# Fitting a helical minibinder to a ribonuclease P protein

An exposed leucine, greasy among the lysine, arginine and glutamine side chains of its helix, marked the middle of this site. The target was the protein component of ribonuclease P, the enzyme that trims precursor tRNAs, from the Patescibacteria group.

Target sequence: MLPRHHRLPLRFFRHQLQKSGRSISTLDLTLYYGSRESPESPSRLAIIISKKLIPSAVKRNLFRRQLQHHLHSLLPTIPVGYDFLILPKPSSLHLNFDQQRESLEKLFSKINTD

The starting design was a 72-residue minibinder: SALDDFFAAMFSFLINLDDEQLLKMSPEEFRRFGRSLISSMPPEEARKAERMFGDYFEDFKEAVEEVRKKRQ

This is the structural model for those sequences.
């Protein structure tokens, strides 16, 4: 589970990030990201799992919690000063625990911070 | 890490329970499974796992309720 200061409030920031942010896509995941006003601000992250991808609300919560655990472990390597929105794609459902972490690492390795 | 193993095991256990298995599993059996995973962990990780176990227990209870509603 992510610390509160690393949680992206979706109600106010989702639309902005998807509209005007940058995007990266891998086989397993889509990432939208944008700079916060201050480059020293802690990065904030959220995961959106569509009902089409996982119809069960309980299973969506389970999958979200698992991915959030990986994100918490990866925080030291994730760029500071950004908002991130992660959308899992169908292939991510077949990943085991280690493959989930590797997929997230690959996703964040593609970020252009210049 | 022991905490990684705990999260992997709890996820795999819950995601793979079908409706009949959910209805047959008592809350005590679910707690025993979680307790067995935590009992071998280092103290600091065990405390974190115990805190997080509550979330999985709520998921289990909600999953059982959803199955019961389907059967009405």
């Amino acid at each position: 589970m992510l610390p509160r200061h690393h949680r992206l409030p979706l109600r106010f920031f989702r639309h902005q990030l998807q509209k005007s942010g940058r995007s990266i896509s891998t086989l397993d995941l889509t990432l939208y990201y944008g700079s916060r006003e201050s480059p020293e601000s802690p990065s904030r992250l959220a995961i959106i799992i569509s009902k089409k991808l996982i119809p069960s609300a309980v299973k969506r919560n389970l999958f979200r919690r698992q991915l959030q655990h990986h994100l918490h472990s990866l925080l030291p390597t994730i760029p500071v000063g950004y908002d991130f929105l992660i959308l899992p794609k169908p292939s991510s459902l077949h990943l085991n625990f280690d493959q989930q972490r590797e997929s997230l690492e690959k996703l964040f390795s593609k970020i252009n911070t210049d | 890490s022991a905490l990684d193993d705990f999260f992997a095991a709890m996820f795999s256990f819950l995601i793979n329970l079908d409706d009949e298995q959910l209805l047959k599993m008592s809350p005590e059996e679910f707690r025993r499974f979680g307790r067995s995973l935590i009992s071998s962990m280092p103290p600091e990780e065990a405390r974190k796992a115990e805190r997080m176990f509550g979330d999985y227990f709520e998921d289990f209870k909600e999953a059982v309720e959803e199955v019961r509603k389907k059967r009405q």

All structures and binding changes described here came from computation, and none was observed in an experiment.

That leucine was target Leu62. At the start, the binder's first helix lay against it and against target Lys59, Phe63, Gln66, His69 and Phe97, while the fourth helix reached Leu62 and Arg65. Each mutant was made from the best design so far, called the parent, and compared with it.

## The two helices around target Leu62

As a result of Tyr56Gln, predicted affinity fell sharply. Binder Tyr56, on the fourth helix, had rested against target Leu62 and Arg65, and an aromatic ring suits both a leucine and the flat end of an arginine. With glutamine, no reliable binding position emerged. The smaller, more polar side chain probably could not replace the ring, either at the interface or within the binder.

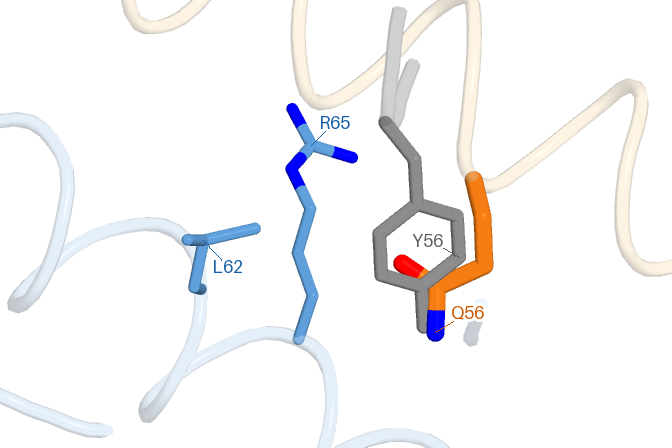
Tyr56Gln beside target Leu62 and Arg65, with the old side chain in gray, the new one in orange and target residues in blue. Dashes in these pictures mark polar contacts in a single prediction; the description keeps to bonds found in a majority of the models.

Ala8Gly was favorable for predicted binding to the target. Binder Ala8, on the first helix, had leaned on target Phe97, whereas glycine only grazed Phe97 and Gln66. Binder Phe7 now reached Phe97, and binder Ile15 gained contact with target Leu62 and a backbone hydrogen bond to Lys59. In exchange, binder Asp4 lost its polar links to target His69 and Arg101, and binder Tyr56 left Arg65. Removing a methyl group may have let the helix settle more snugly. This mutant became the parent.

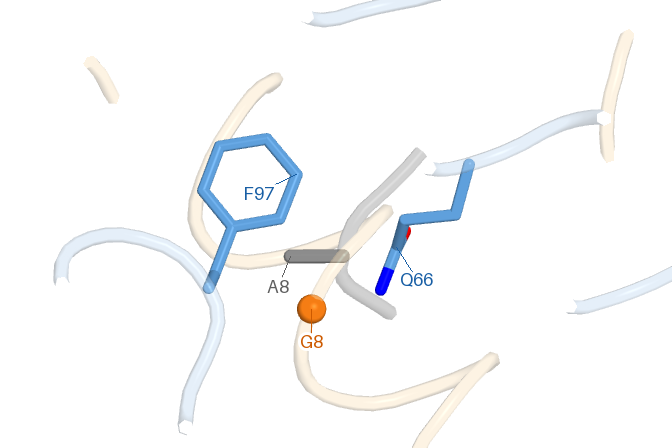
Ala8Gly with target Gln66 and Phe97.

Ile15Leu, applied to this parent, yielded a binder with about the same predicted affinity. Leucine at this first-helix position kept the backbone hydrogen bond and side-chain contact with target Lys59, but lacked isoleucine's contact with Leu62. Either isomer seemed able to cover the hydrocarbon stem of the lysine, and the parent kept Ile15.

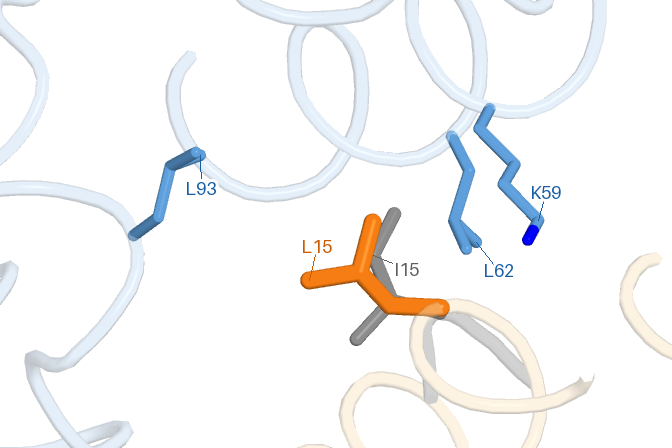
Ile15Leu with target Lys59, Leu62 and Leu93.

## The loop at target Ser56 and the neighboring helix face

Taken on its own, Glu66Asn appeared to disfavor binding strongly in the model. Binder Glu66, on the fourth helix, had hydrogen-bonded to target Ser56 and the backbone of Ala57 while lying against Ser56 and Val58. Asparagine merely brushed Val58. The first turn of a helix exposes backbone NH groups that welcome a carboxylate, and a shorter, neutral side chain was probably a poor substitute there.

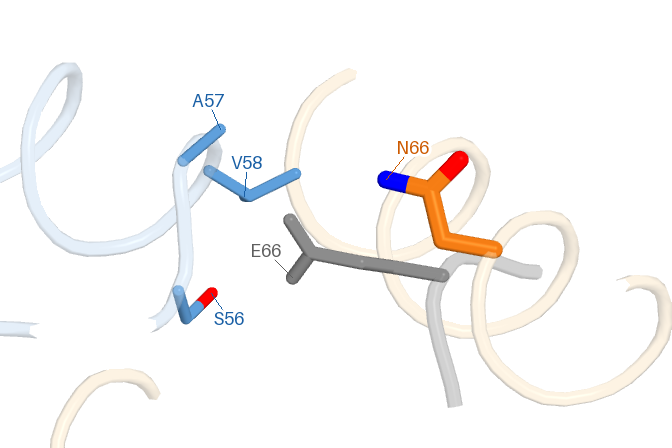
Glu66Asn with target Ser56, Ala57 and Val58.

With Phe11Trp, predicted binding went down steeply. Binder Phe11, in the first helix, had sat against target Leu62, Phe63 and Gln66. Tryptophan touched Lys59 and Phe63 instead, and the binder shifted. Binder Phe7, Leu14 and Ile15 lost their packing on target His69, Leu62 and Lys59 respectively, although Leu14 gained a backbone hydrogen bond to Lys59. Binder Asp4 also drew near the like-charged target Asp98. The larger ring was apparently too bulky for the original arrangement.

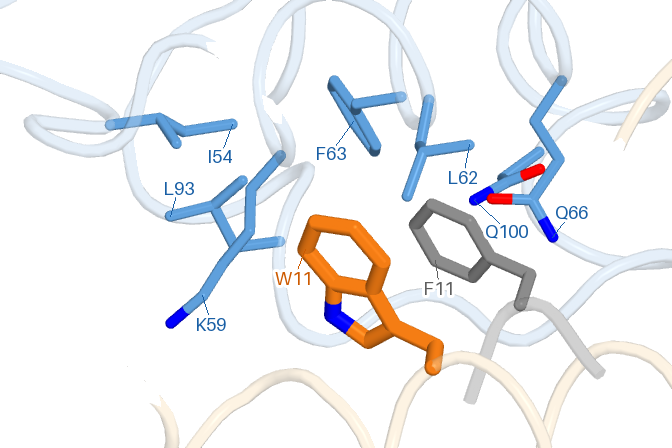
Phe11Trp with surrounding target residues, including Lys59, Leu62, Phe63 and Gln66.

In the Glu66Pro mutant, the modelled bond with the target was far weaker than in the parent. Proline made no lasting target contact, so the hydrogen bonds of binder Glu66 were gone. The binder moved, bringing its Asp19 to target Ser56 and Val58 while its Ile15 and Tyr56 left Leu62. Proline has no side-chain hydrogen bond acceptor and tends to distort helices, and both could have mattered.

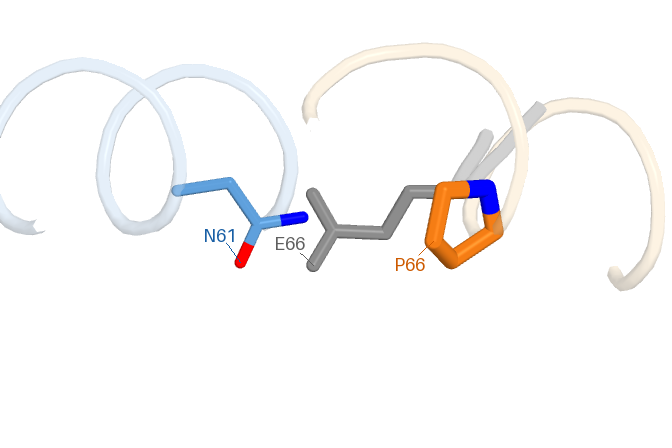
Glu66Pro near target Asn61, with the old binder laid onto the new pose.

Glu66Lys caused a large decrease in predicted affinity, and the complex could not be modelled with confidence. Lysine is long enough to reach target Ser56 and Ala57, but it donates hydrogen bonds where binder Glu66 had accepted them. It also brought positive charge to the start of a target helix, an end that generally prefers negative charge. Length alone was evidently insufficient.

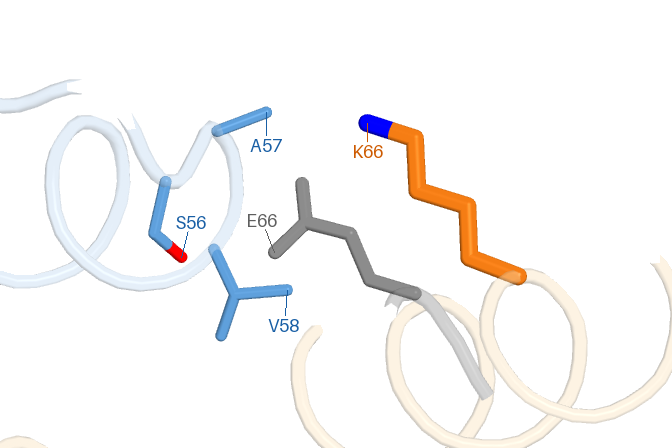
Glu66Lys with target Ser56, Ala57 and Val58.

## The first helix, from target Leu62 to Phe97

Leu14Gln was highly unfavorable for computed binding. Binder Leu14 had met target Leu62 directly, leucine against leucine, and the glutamine mutant had no dependable pose. Burying an amide without a hydrogen-bonding partner is costly, which could explain why a side chain of similar size did so poorly.

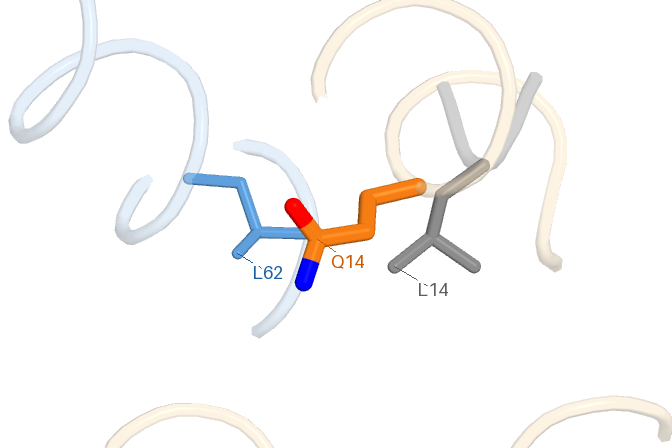
Leu14Gln beside target Leu62.

Gly8Ser, applied to the parent, gave a binder predicted to hold the target more loosely. Serine pressed on target Phe97, which glycine had hardly touched, and the contacts largely reverted to those seen with alanine. Binder Asp4 regained its hydrogen bond to target His69 and binder Tyr56 returned to Arg65, while binder Phe7 lost Phe97 and binder Ile15 lost Leu62 and its backbone bond to Lys59. Even a small side chain here seemed to prop the helix away from its preferred seat.

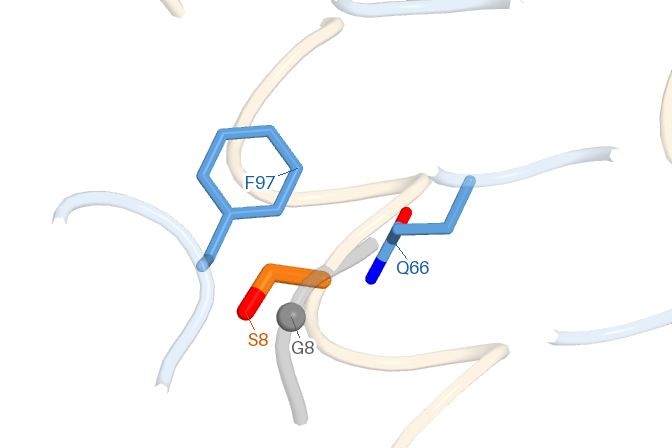
Gly8Ser with target Gln66 and Phe97.

By itself, Asp4Leu appeared to disfavor binding in the prediction. Both aspartate and leucine at this binder position touched target Phe97, so the greasier residue won no new partner. Meanwhile binder Phe7 lost target His69, and binder Ile15 lost Leu62. The local contacts did not explain those losses, though aspartate's general suitability near the start of a helix may have played a part.

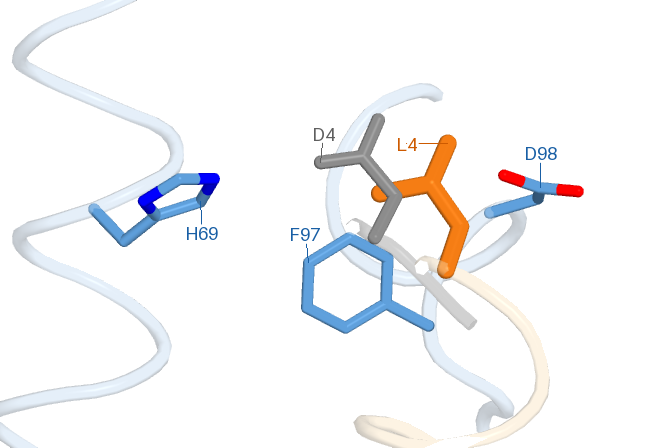
Asp4Leu with target His69, Phe97 and Asp98.

## Around target Arg65, Lys59 and Val58

What happened with Asp59Glu was that predicted binding dropped a long way. Binder Asp59, on the fourth helix, had formed a salt bridge with target Arg65. Glutamate kept the bridge and added contact with target Val58, while binder Glu66 lost its own contact with that valine. The extra methylene may have disturbed the fit of the helix, but these modest changes did not account for so large a penalty.

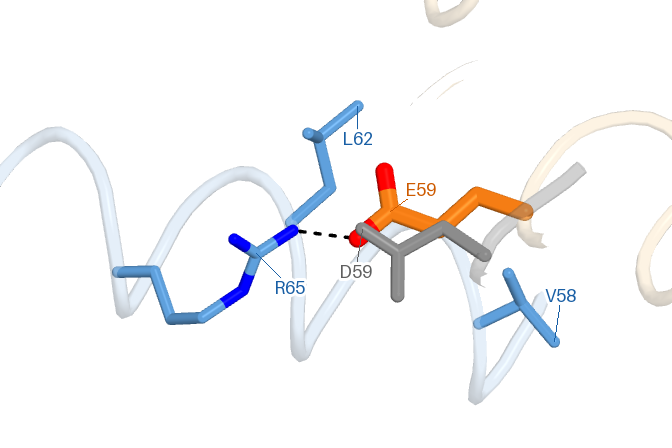
Asp59Glu with target Val58, Leu62 and Arg65.

The Leu17Asn mutant was predicted to bind much more weakly than the parent, and no trustworthy pose was found for it. Binder Leu17, in the loop after the first helix, had reached the target through a backbone hydrogen bond to Lys59. Asparagine has the same backbone atoms, so the effect was probably indirect. The leucine side chain may have anchored the loop against the binder's own core, holding that backbone in place.

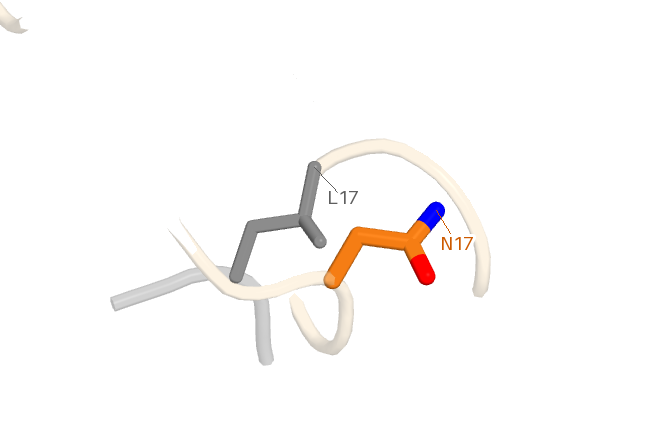
Leu17Asn, with no target residue close enough to be drawn.

As a result of Phe11Pro, modelled affinity decreased. The packing of binder Phe11 against target Leu62, Phe63 and Gln66 disappeared, and proline found no stable partner. The binder shifted, separating its Asp4 from target Phe97, its Ile15 from Lys59 and its Glu62 from Val58. Proline likely strained the first helix while offering nothing in place of the ring.

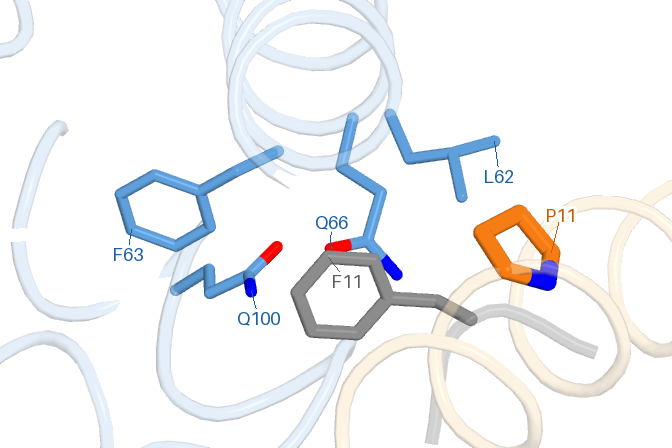
Phe11Pro with target Leu62, Phe63, Gln66 and Gln100.

Glu66Asp was unfavorable for predicted binding. Aspartate kept the charge of binder Glu66 but only skimmed target Val58, without the hydrogen bonds to Ser56 and Ala57. The penalty was smaller than with asparagine, proline or lysine. Together, these mutants suggested that negative charge helped, but that glutamate's full length was needed to deliver it to the hydrogen bond donors.

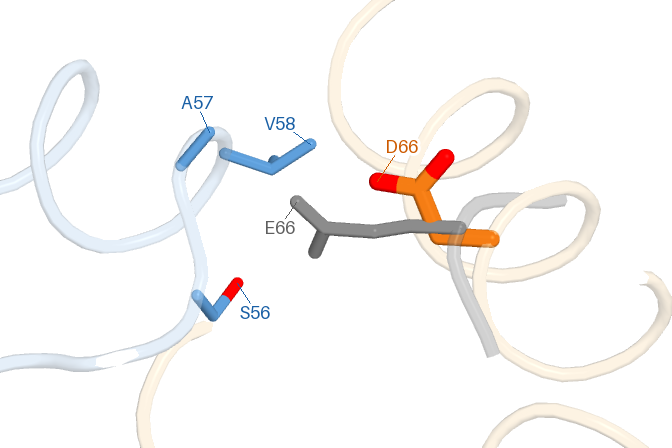
Glu66Asp with target Ser56, Ala57 and Val58.

Ala63Trp yielded a far looser binder in the prediction. Binder Ala63, on the fourth helix, had sat against target Val58, and tryptophan touched both Val58 and Lys59. However, binder Leu17 lost its backbone bond to Lys59, binder Glu66 its bond to Ser56, and binder Ile15 its contact with Leu62. Renewed contacts with target His69 and Arg65 did not compensate. The big ring probably wedged this end of the interface apart.

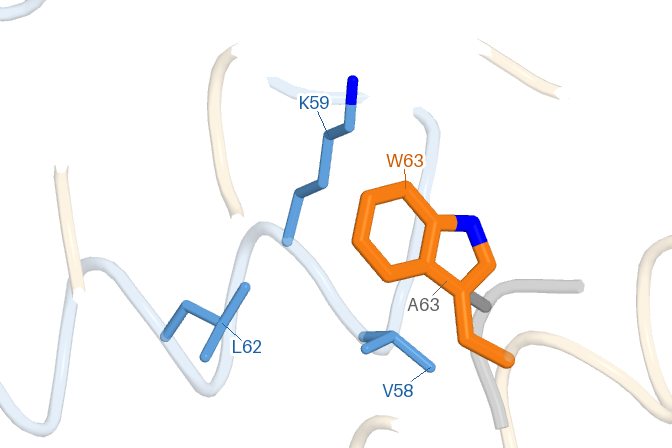
Ala63Trp with target Val58, Lys59 and Leu62.

Taken alone, Ala63Glu appeared strongly detrimental to computed binding, leaving no convincing model of the complex. It put a long, charged side chain where the methyl group of binder Ala63 had met target Val58. The nearby positive charge of target Lys59 did not rescue it. As with tryptophan, lack of room was a plausible cause, perhaps compounded by burying a charge against valine.

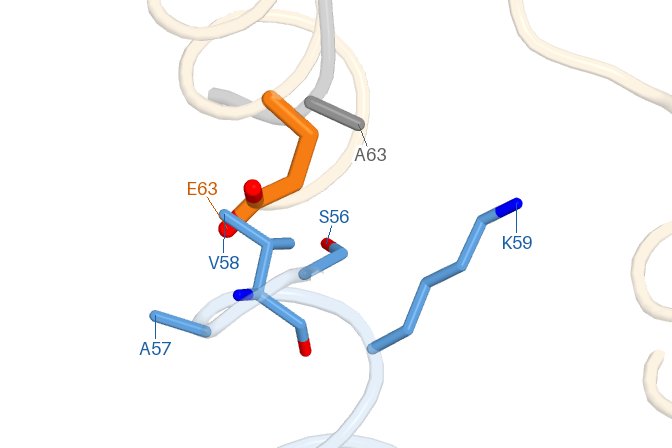
Ala63Glu laid onto the parent's pose, with target Ser56, Ala57, Val58 and Lys59.

## Opposite target Gln66 and Leu62

With Phe11Thr, predicted binding went up. Threonine gave up the contacts of binder Phe11 with target Leu62 and Phe63, but stayed against Gln66 and hydrogen-bonded to it. Binder Phe7 gained target Arg65 and Gln66, and binder Asp4 moved from Phe97 to His69. Binder Ile15 stopped packing on Lys59, and binder Tyr56 left Leu62. Unlike tryptophan or proline, threonine offered a compact polar partner for the glutamine, probably letting the helix sit closer without kinking it. This mutant became the parent.

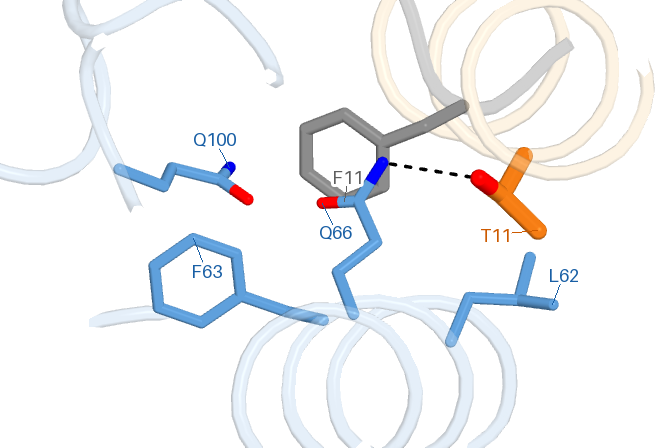
Phe11Thr with target Leu62, Phe63, Gln66 and Gln100.

In the Leu14Pro mutant, the computed bond with the target was much weaker than in the parent, and the binder had no well-defined position. Proline removed the side chain with which binder Leu14 had covered target Leu62, and probably disrupted the helix too. Like the glutamine mutant, it pointed to a need for a sizeable nonpolar residue here.

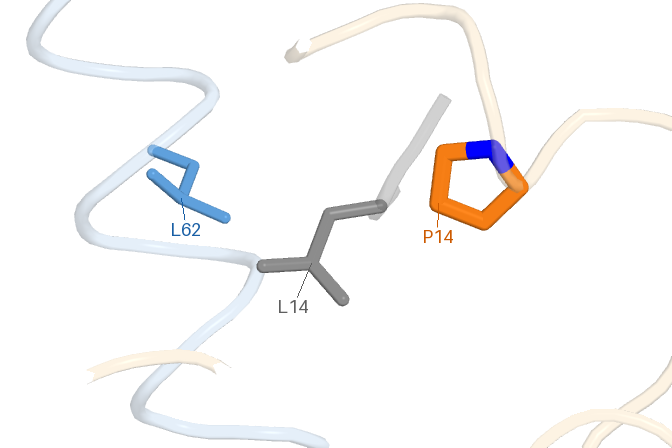
Leu14Pro laid onto the parent's pose, beside target Leu62.

## What this target wants

The best design overall was Ala8Gly + Phe11Thr, which had a confidently modelled interface and was predicted to bind far better than the start.

Final sequence: SALDDFFGAMTSFLINLDDEQLLKMSPEEFRRFGRSLISSMPPEEARKAERMFGDYFEDFKEAVEEVRKKRQ

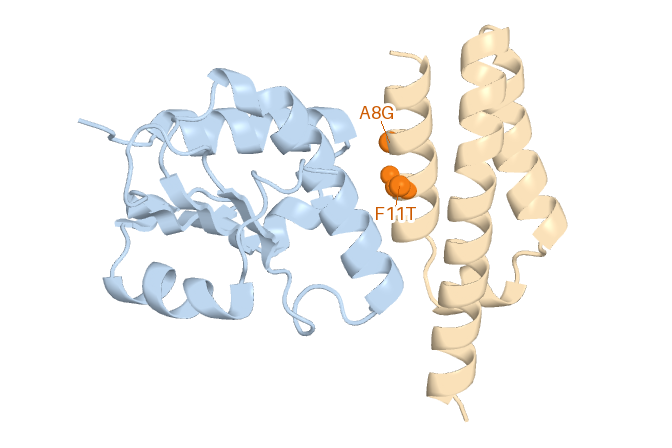
The whole final complex, with the target in pale blue, the binder in pale orange and side chains that differ from the start as orange spheres.

Along the first helix, the predictions favored nonpolar cover for target Leu62 and Phe63, supplied by binder Leu14 and Ile15, with leucine an equal alternative at 15. Binder Phe7 spread across target Arg65, Gln66, His69 and Phe97. Glycine at binder position 8 seemed to allow a close approach, and threonine at 11 joined binder Ser12 in hydrogen-bonding to target Gln66. The backbones of binder Ile15 and Leu17 held target Lys59.

Along the fourth helix, the predictions favored side chains of just the right length: aspartate at binder position 59 for target Arg65, alanine at 63 against Val58, and glutamate at 66 for Ser56 and the backbone of Ala57 and Val58. They also favored keeping binder Asp4 and Tyr56, although the tyrosine no longer touched the target in the final model.

The changes to avoid, by these predictions, were added bulk at binder positions 8, 11 and 63, polar replacements for binder Leu14 and Leu17, proline within either helix, and swapping aspartate and glutamate at binder positions 59 and 66 on the assumption that equal charge means equal fit.